Designing a minibinder for a DJ-1/PfpI domain-containing protein

Target sequence: MSKRILHVVTNVSEYKGIHRPTGLWLGELTHAYDEFEKQNYFQDIVSPLGGHSPIEPKSLERFVADASVLKRKNDPAFMQLLETTKKPSEINWQDYDVIYYTGGHGVMWDFLDNAELQDITKNIYEKGGMV

Starting binder, 78 residues: GFFLFSSKNGKPGVVIFEFFDPENYDPEKNKKLVKKAAKLIKDLEKGKKSALASLSSDEDDEDAEIFKNWLLRVLSRN

Folding the sequences together gives this model.
Amino acid sequence: MSKRILHVVTNVSEYKGIHRPTGLWLGELTHAYDEFEKQNYFQDIVSPLGGHSPIEPKSLERFVADASVLKRKNDPAFMQLLETTKKPSEINWQDYDVIYYTGGHGVMWDFLDNAELQDITKNIYEKGGMV
Amino acid sequence: GFFLFSSKNGKPGVVIFEFFDPENYDPEKNKKLVKKAAKLIKDLEKGKKSALASLSSDEDDEDAEIFKNWLLRVLSRN
Repeated sequence: MSKRILHVVTNVSEYKGIHRPTGLWLGELTHAYDEFEKQNYFQDIVSPLGGHSPIEPKSLERFVADASVLKRKNDPAFMQLLETTKKPSEINWQDYDVIYYTGGHGVMWDFLDNAELQDITKNIYEKGGMV
Repeated sequence: GFFLFSSKNGKPGVVIFEFFDPENYDPEKNKKLVKKAAKLIKDLEKGKKSALASLSSDEDDEDAEIFKNWLLRVLSRN
């Protein structure tokens, strides 16, 4: 039976109060997405607000963006997934075996304070272990 | 990066947190960590015992501690 992965990505596009661009570090997502695709896992993407997940500009710089990043950045179907990320209210936690938080930057913690994402995480974690 | 596994009776769920320092980001290290995470997921699928694991190398542990404490709080809410 194939596993199903839920990726969590940020909606934050700049550091609060200093107007510095930020966002999803794309390689952290694409490396995981490539590997899980090789394993034939199903993969969905959620963000705290749903919809658009902005990309951190530094993650697209020449020596940072490797072949995995360039492939996905140039794939309209993949990029559409980042424009139409699911909302937490659309997630049925019972469908997922793994929740994968794409973190790395302190300002991208917008998903940690989301009560719906907290509940999804707890339920996935305890899925087979609840007494 | 940092990630946490749980294996209990029944179907185990897995929570993974990926973090890094942007000033020290290495795409090849990240790919290696992802491959290790994928292997651990496959081992859980085969019914092997899980272990709590960190795949961080030479990283600042502040982010790892924040995620760990967050998950512990989330798990204790009931």

The binder's second strand pairs with the target's strand around I99 and Y101, leading into loops near target W25 and G104. Its first helix lies along target H31 to Q39, and its second covers target W109 to E126. All structures and effects on binding here come from computer prediction, and none is measured. Each mutant changes the binder and is compared with the reference, the best design so far.

Is the prediction gain, loss or no change for F17I+E18R+P22I? No change. R18 replaces repulsion from target E28 with a salt bridge but gives up a hydrogen bond to target Y100, possibly an even trade. Both isoleucines keep their predecessors' partners.

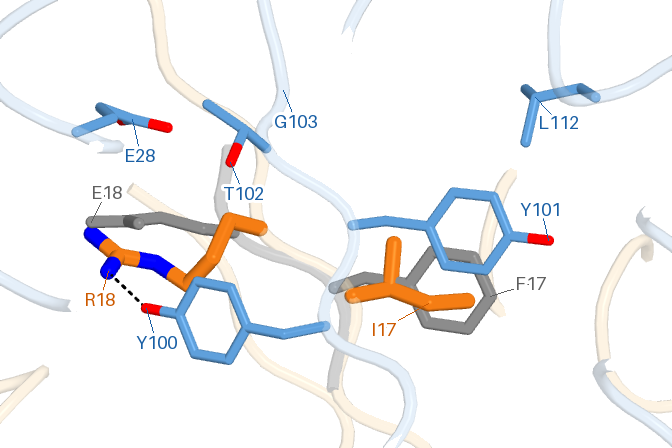
E18R and F17I near target E28, Y100 and Y101, with old side chains gray, new ones orange and target residues blue. Only one of the repeated predictions is pictured each time, with dashes for its possible hydrogen bonds; the text follows the consensus of the predictions, so the two can differ.

Does S6N+P22F+I66A compromise predicted binding? No, it is intact. F22 keeps target W25 but leaves H105, the backbone of N6 hydrogen-bonds to target Y125, and the smaller A66 settles against target W109. The starting design thus seems to tolerate other hydrophobic residues at position 22.

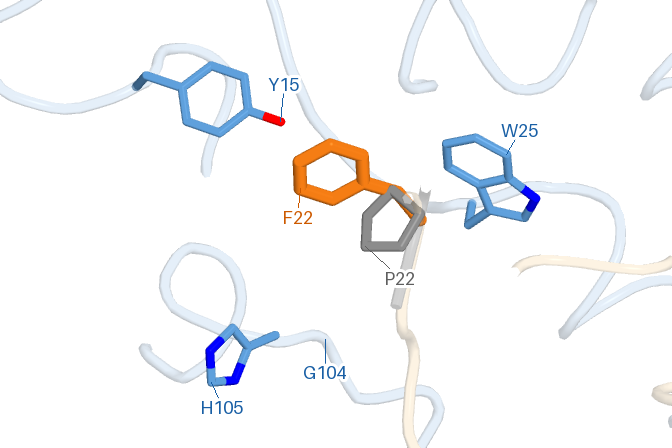
P22F beside target W25, G104 and H105.

Does G10S+P27E+D63I reduce modelled binding? No, it holds. E27 rests against target D66 as proline did, S10 stays marginal, and I63 loses a faint contact with target W109.

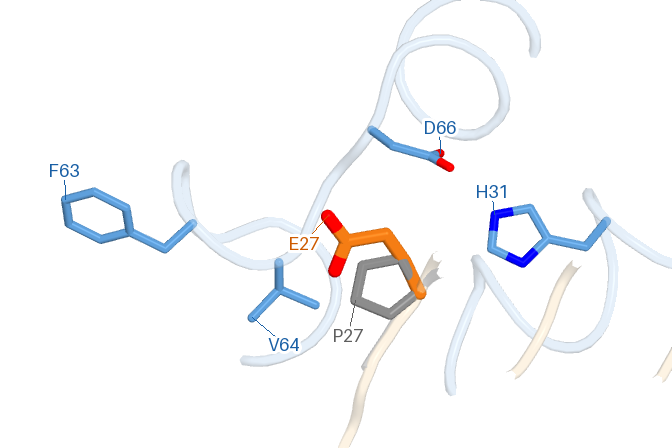
P27E beside target H31, V64 and D66.

Is predicted binding up, down or flat after E18Q+I41F+R77Y? Flat. Neutral Q18 hydrogen-bonds to both E28 and Y100 of the target. F41 exchanges target F36 for K3 and Y41, while Y77 gives up arginine's links to target Q118 and D119 for a backbone hydrogen bond to K122. Gains and losses may cancel.

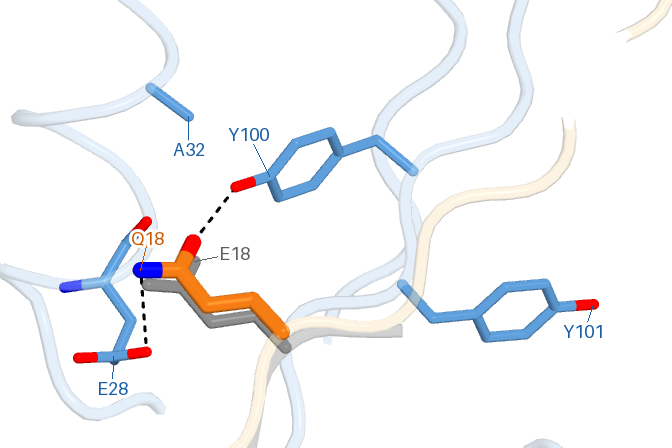
E18Q beside target E28 and Y100.

Where does S7K+K8E+N30H land relative to the reference? On par, by prediction. K7 reaches target Y125 and G129, E8 loses a weak hold nearby, and H30 keeps the hydrogen bond to target H31 while also touching E28. The added contacts bring no net benefit.

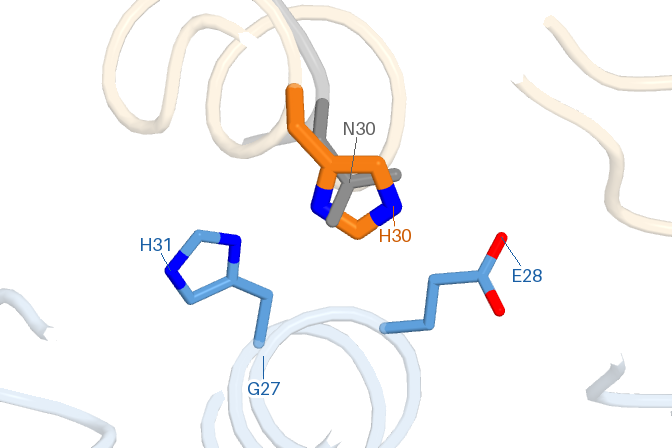
N30H beside target G27, E28 and H31.

Is L4Q+N9S+K31T predicted to strengthen or weaken binding? Neither. T31 forfeits lysine's salt bridge to target D66, S9 hydrogen-bonds to the backbone of target K127, and Q4 only brushes target Y125. That salt bridge appears dispensable in this combination.

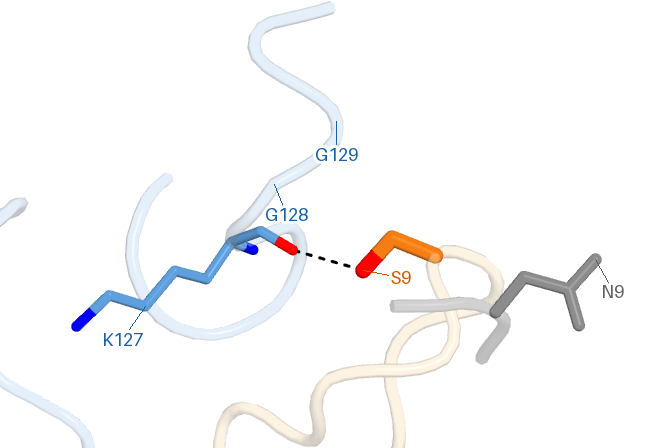
N9S beside target K127, G128 and G129.

Does G10T+V15N+Y25T bring a gain, a loss or no change? A large predicted loss. The complex cannot be placed reliably, so its new contacts are unknown. V15 had nestled among target I99, T121 and Y125, and binder Y25 had covered target W25 and V64. Polar asparagine and small threonine plausibly suit these greasy patches poorly, while T10 may strain a loop turn.

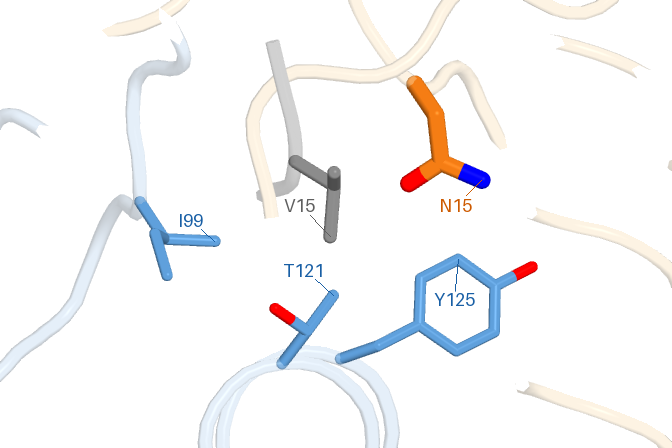
V15N beside target I99, T121 and Y125, with the mutant overlaid on the reference pose.

Does E18S+F20M+N30D compromise predicted binding? It doesn't; it strengthens it, and this mutant becomes the reference. S18 replaces repulsion from target E28 with a hydrogen bond and preserves the strand pairing. Flexible M20 keeps phenylalanine's partners, adding target H105 and a backbone hydrogen bond to G104. The backbone of binder F19 now bonds to target E28 too. D30 retains target H31 but brings its own negative charge near E28. Since the mutants with R18 and Q18 were level, charge relief alone seems an incomplete explanation; a closer backbone fit may contribute.

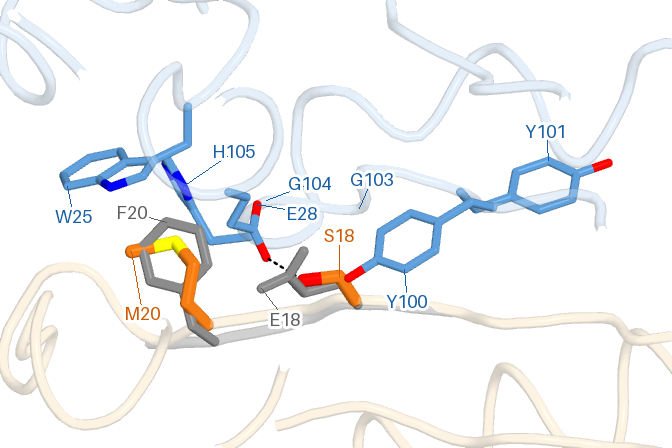
E18S and F20M among target W25, E28, Y100, G104 and H105.

Does N9R+G13D+F19L reduce modelled binding? Yes, it does. D13 puts an acid near target D97, and R9 finds no lasting partner. Position 19 loses its backbone bond to target E28, as does M20 to target G104. Repulsion and looser backbone pairing are both plausible causes.

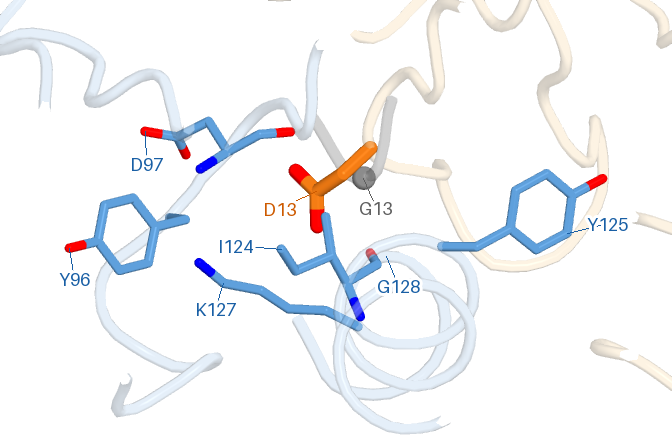
G13D beside target D97, Y125 and K127.

Does predicted binding go up, down or stay flat with F17Y+D30L+L71I? Down, sharply. Y17 only grazes target Y101, where phenylalanine sat firmly, perhaps because its hydroxyl is hard to accommodate. L30 cannot hydrogen-bond to target H31, and I71 remains peripheral. Binder F19 and M20 also lose their backbone bonds to the target.

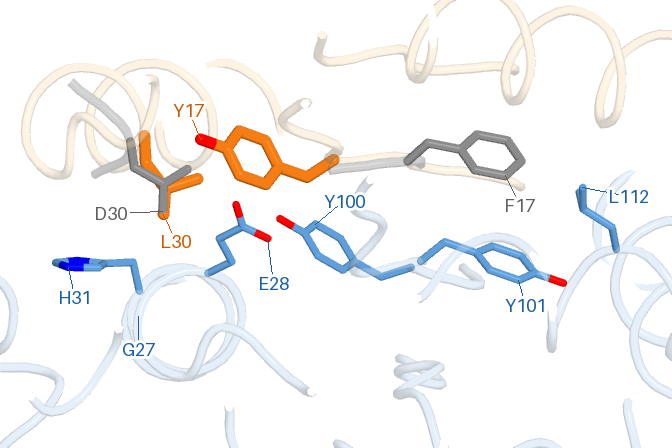
D30L and F17Y near target E28, H31 and Y101.

Where is S7K+V14I+K35E predicted to land against the reference? Above it, so these mutations are carried forward in a new reference. K7 lies along target Y125 and E126, where a positive charge should be welcome. I14 keeps valine's strand pairing and contact with target V98. Binder E35, however, approaches the like-charged target E35, and binder K31 loses its salt bridge. S7K also appeared in a level mutant, so the contacts explain this gain only partly.

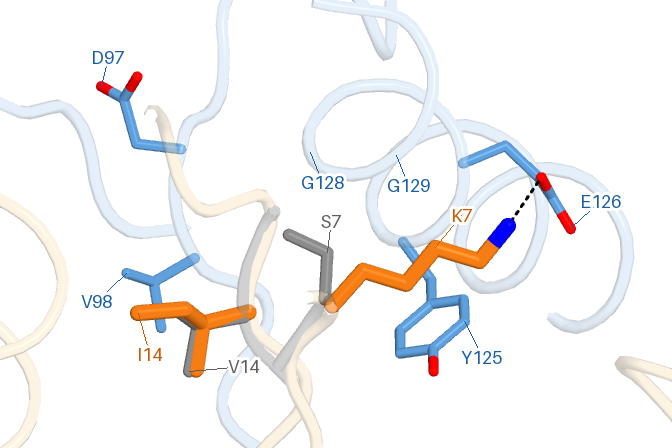
V14I and S7K near target V98, Y125 and E126.

Should D21S+N24K+L71I strengthen or weaken binding? It is predicted to weaken it greatly. Positions 21 and 24 have no stable target partner before or after, and position 71 still just skims target T121, so direct contacts do not explain the drop. Binder S18 and F19 lose their bonds to target E28, hinting at an indirect shift. Both L71I mutants fare badly, possibly because a β-branched side chain disturbs the helix.

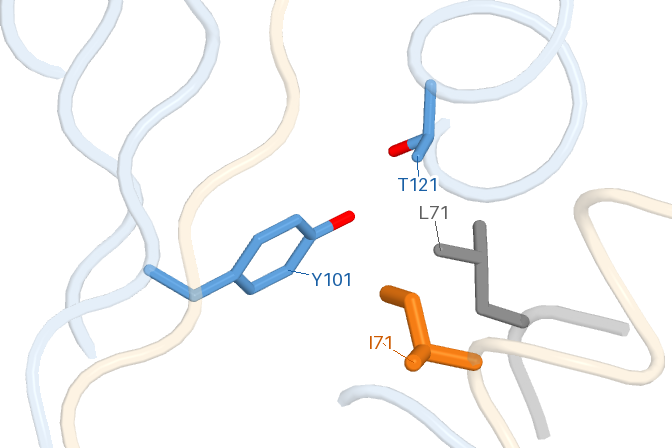
L71I near target Y101 and T121.

Is it gain, loss or no change for G10A+D21S+A38L? A predicted loss. L38 leaves target E35 for F36, Q39 and Y41, while A10 and S21 make only glancing contacts. Binder S18 and F19 again lose their bonds to target E28, and M20 leaves target W25. Extra bulk at 38 may displace the binder.

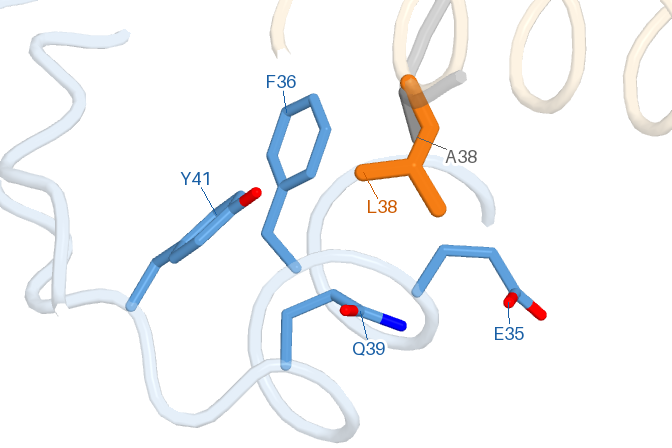
A38L among target E35, F36, Q39 and Y41.

Is modelled binding compromised by F17A+M20E+A38L? Yes, severely. A17 is too short to cover target Y101 well. E20 abandons target W25 and G104 and sets its charge beside target E28, and L38 shifts as before. Lost hydrophobic contact and added repulsion probably compound each other.

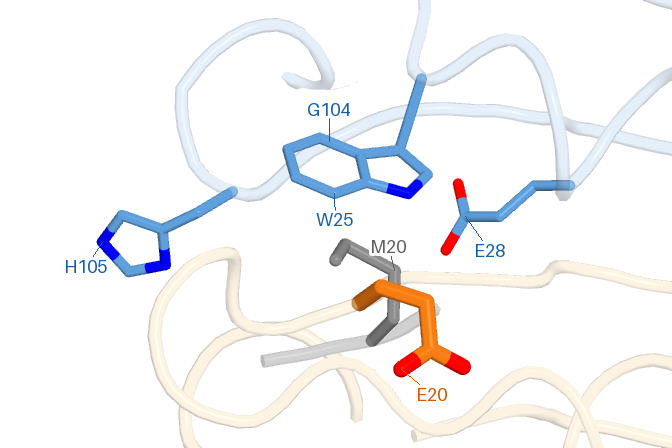
M20E beside target W25, E28 and G104.

Does N9R+A38I+L75Y reduce predicted binding? Yes, it does. I38 adds target F36 and Q39, Y75 adds target E126 and a backbone bond to K122, and R9 brushes the target's last residues. Yet binder P27 leaves target D66 and V34 leaves target H31, suggesting that the first helix is pushed out of position.

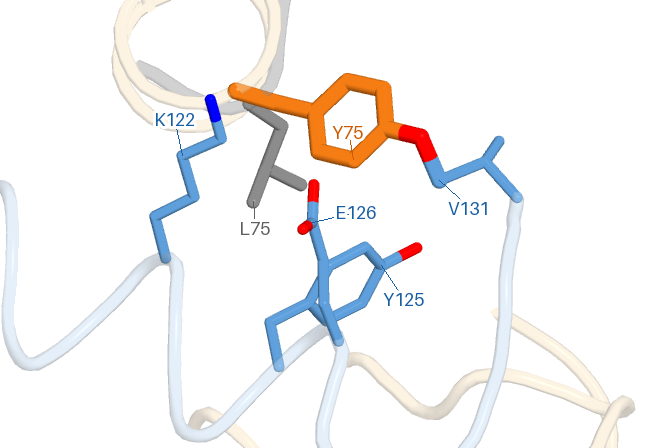
L75Y beside target K122, Y125 and E126.

Up, down or flat: what is predicted after V15F+V74E+R77E? Far down. F15 keeps valine's partners, but binder I14, F19 and M20 lose target contacts, as though the ring lifts the strand. E74 still meets target Q118, while E77 loses all of arginine's links. The mutant with Y77 was level without the salt bridge, so crowding at 15 or new acids near target D119 seem likelier causes.

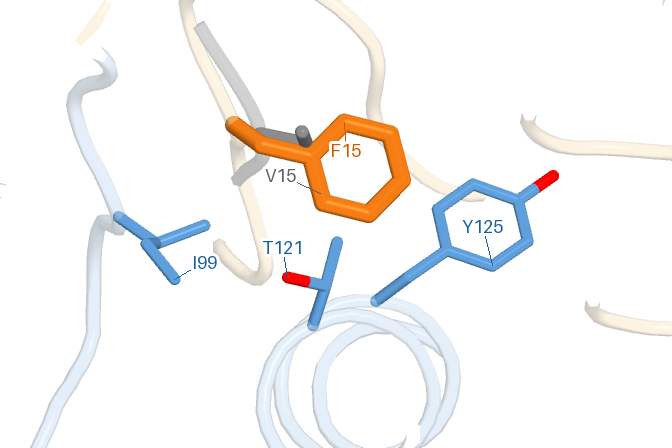
V15F among target I99, T121 and Y125.

Where does F17W+I41M+L75Y fall relative to the reference? Far below it in the prediction. W17 keeps target Y101 and reaches M108, M41 trades target K3 and V98 for Y41, and Y75 trades target K122 for E126. The backbone bonds of binder F19 and M20 disappear, perhaps because tryptophan is too large for the paired strand.

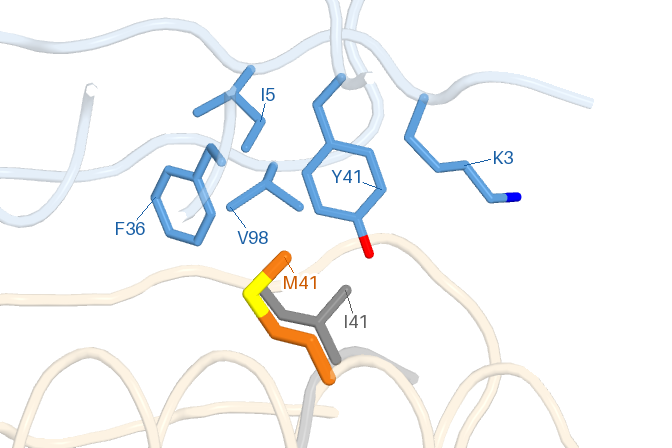
I41M among target K3, F36, Y41 and V98.

Is K7S+S18E+M20F predicted to strengthen or weaken binding? To weaken it. These reversions move position 7 from target Y125 and E126 to G128, restore repulsion between position 18 and target E28, and remove the backbone bonds at 19 and 20. This supports K7, S18 and M20 as a group without separating their contributions.

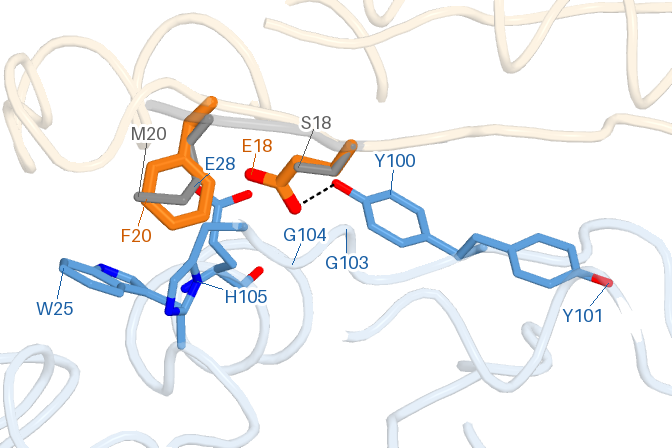
S18E and M20F among target W25, E28, Y100 and G104.

The best design overall is S7K+V14I+E18S+F20M+N30D+K35E, with a confidently modelled interface and better predicted binding than the start.

Final sequence: GFFLFSKKNGKPGIVIFSFMDPENYDPEKDKKLVEKAAKLIKDLEKGKKSALASLSSDEDDEDAEIFKNWLLRVLSRN

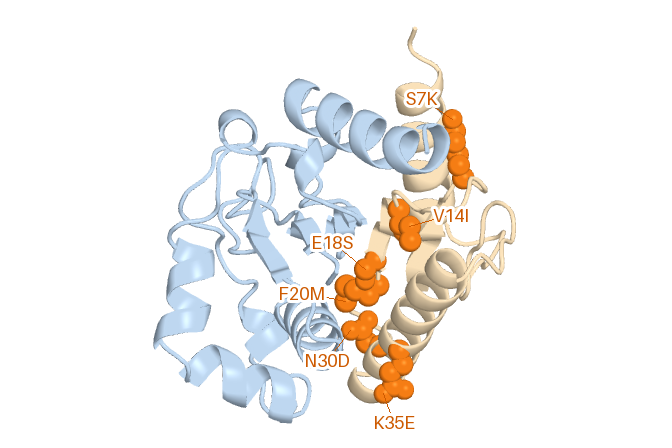
The final complex, with the target pale blue, the binder pale orange and side chains that differ from the start as orange spheres.

The predictions favor a binder whose residues 14 to 18 pair with the target's backbone from D97 to G103, followed by backbone bonds to target E28 and G104. Along that stretch they favor compact hydrophobic residues at 14 to 16, phenylalanine at 17 (isoleucine is tolerated in one mutant), and small, polar S18 together with flexible M20.

Around the strand, the favored design sets binder Y25 against target W25, a hydrogen-bonding residue at 30 against target H31, and small A38 against the target's helix. Binder F67, W70 and L75 cover the surface from target W109 to Y125, while K7 and R77 lie near the target's acidic E126 and D119.

The predictions disfavor mutants with a polar or bulky residue at 15, alanine, tyrosine or tryptophan at 17, added bulk at 38, isoleucine at 71, tyrosine at 75, or new acids at 13, 20, 74 and 77. Because every mutation comes with others, each of these preferences is an inference. Overall, preserving the strand's close fit appears to matter more than adding side-chain contacts.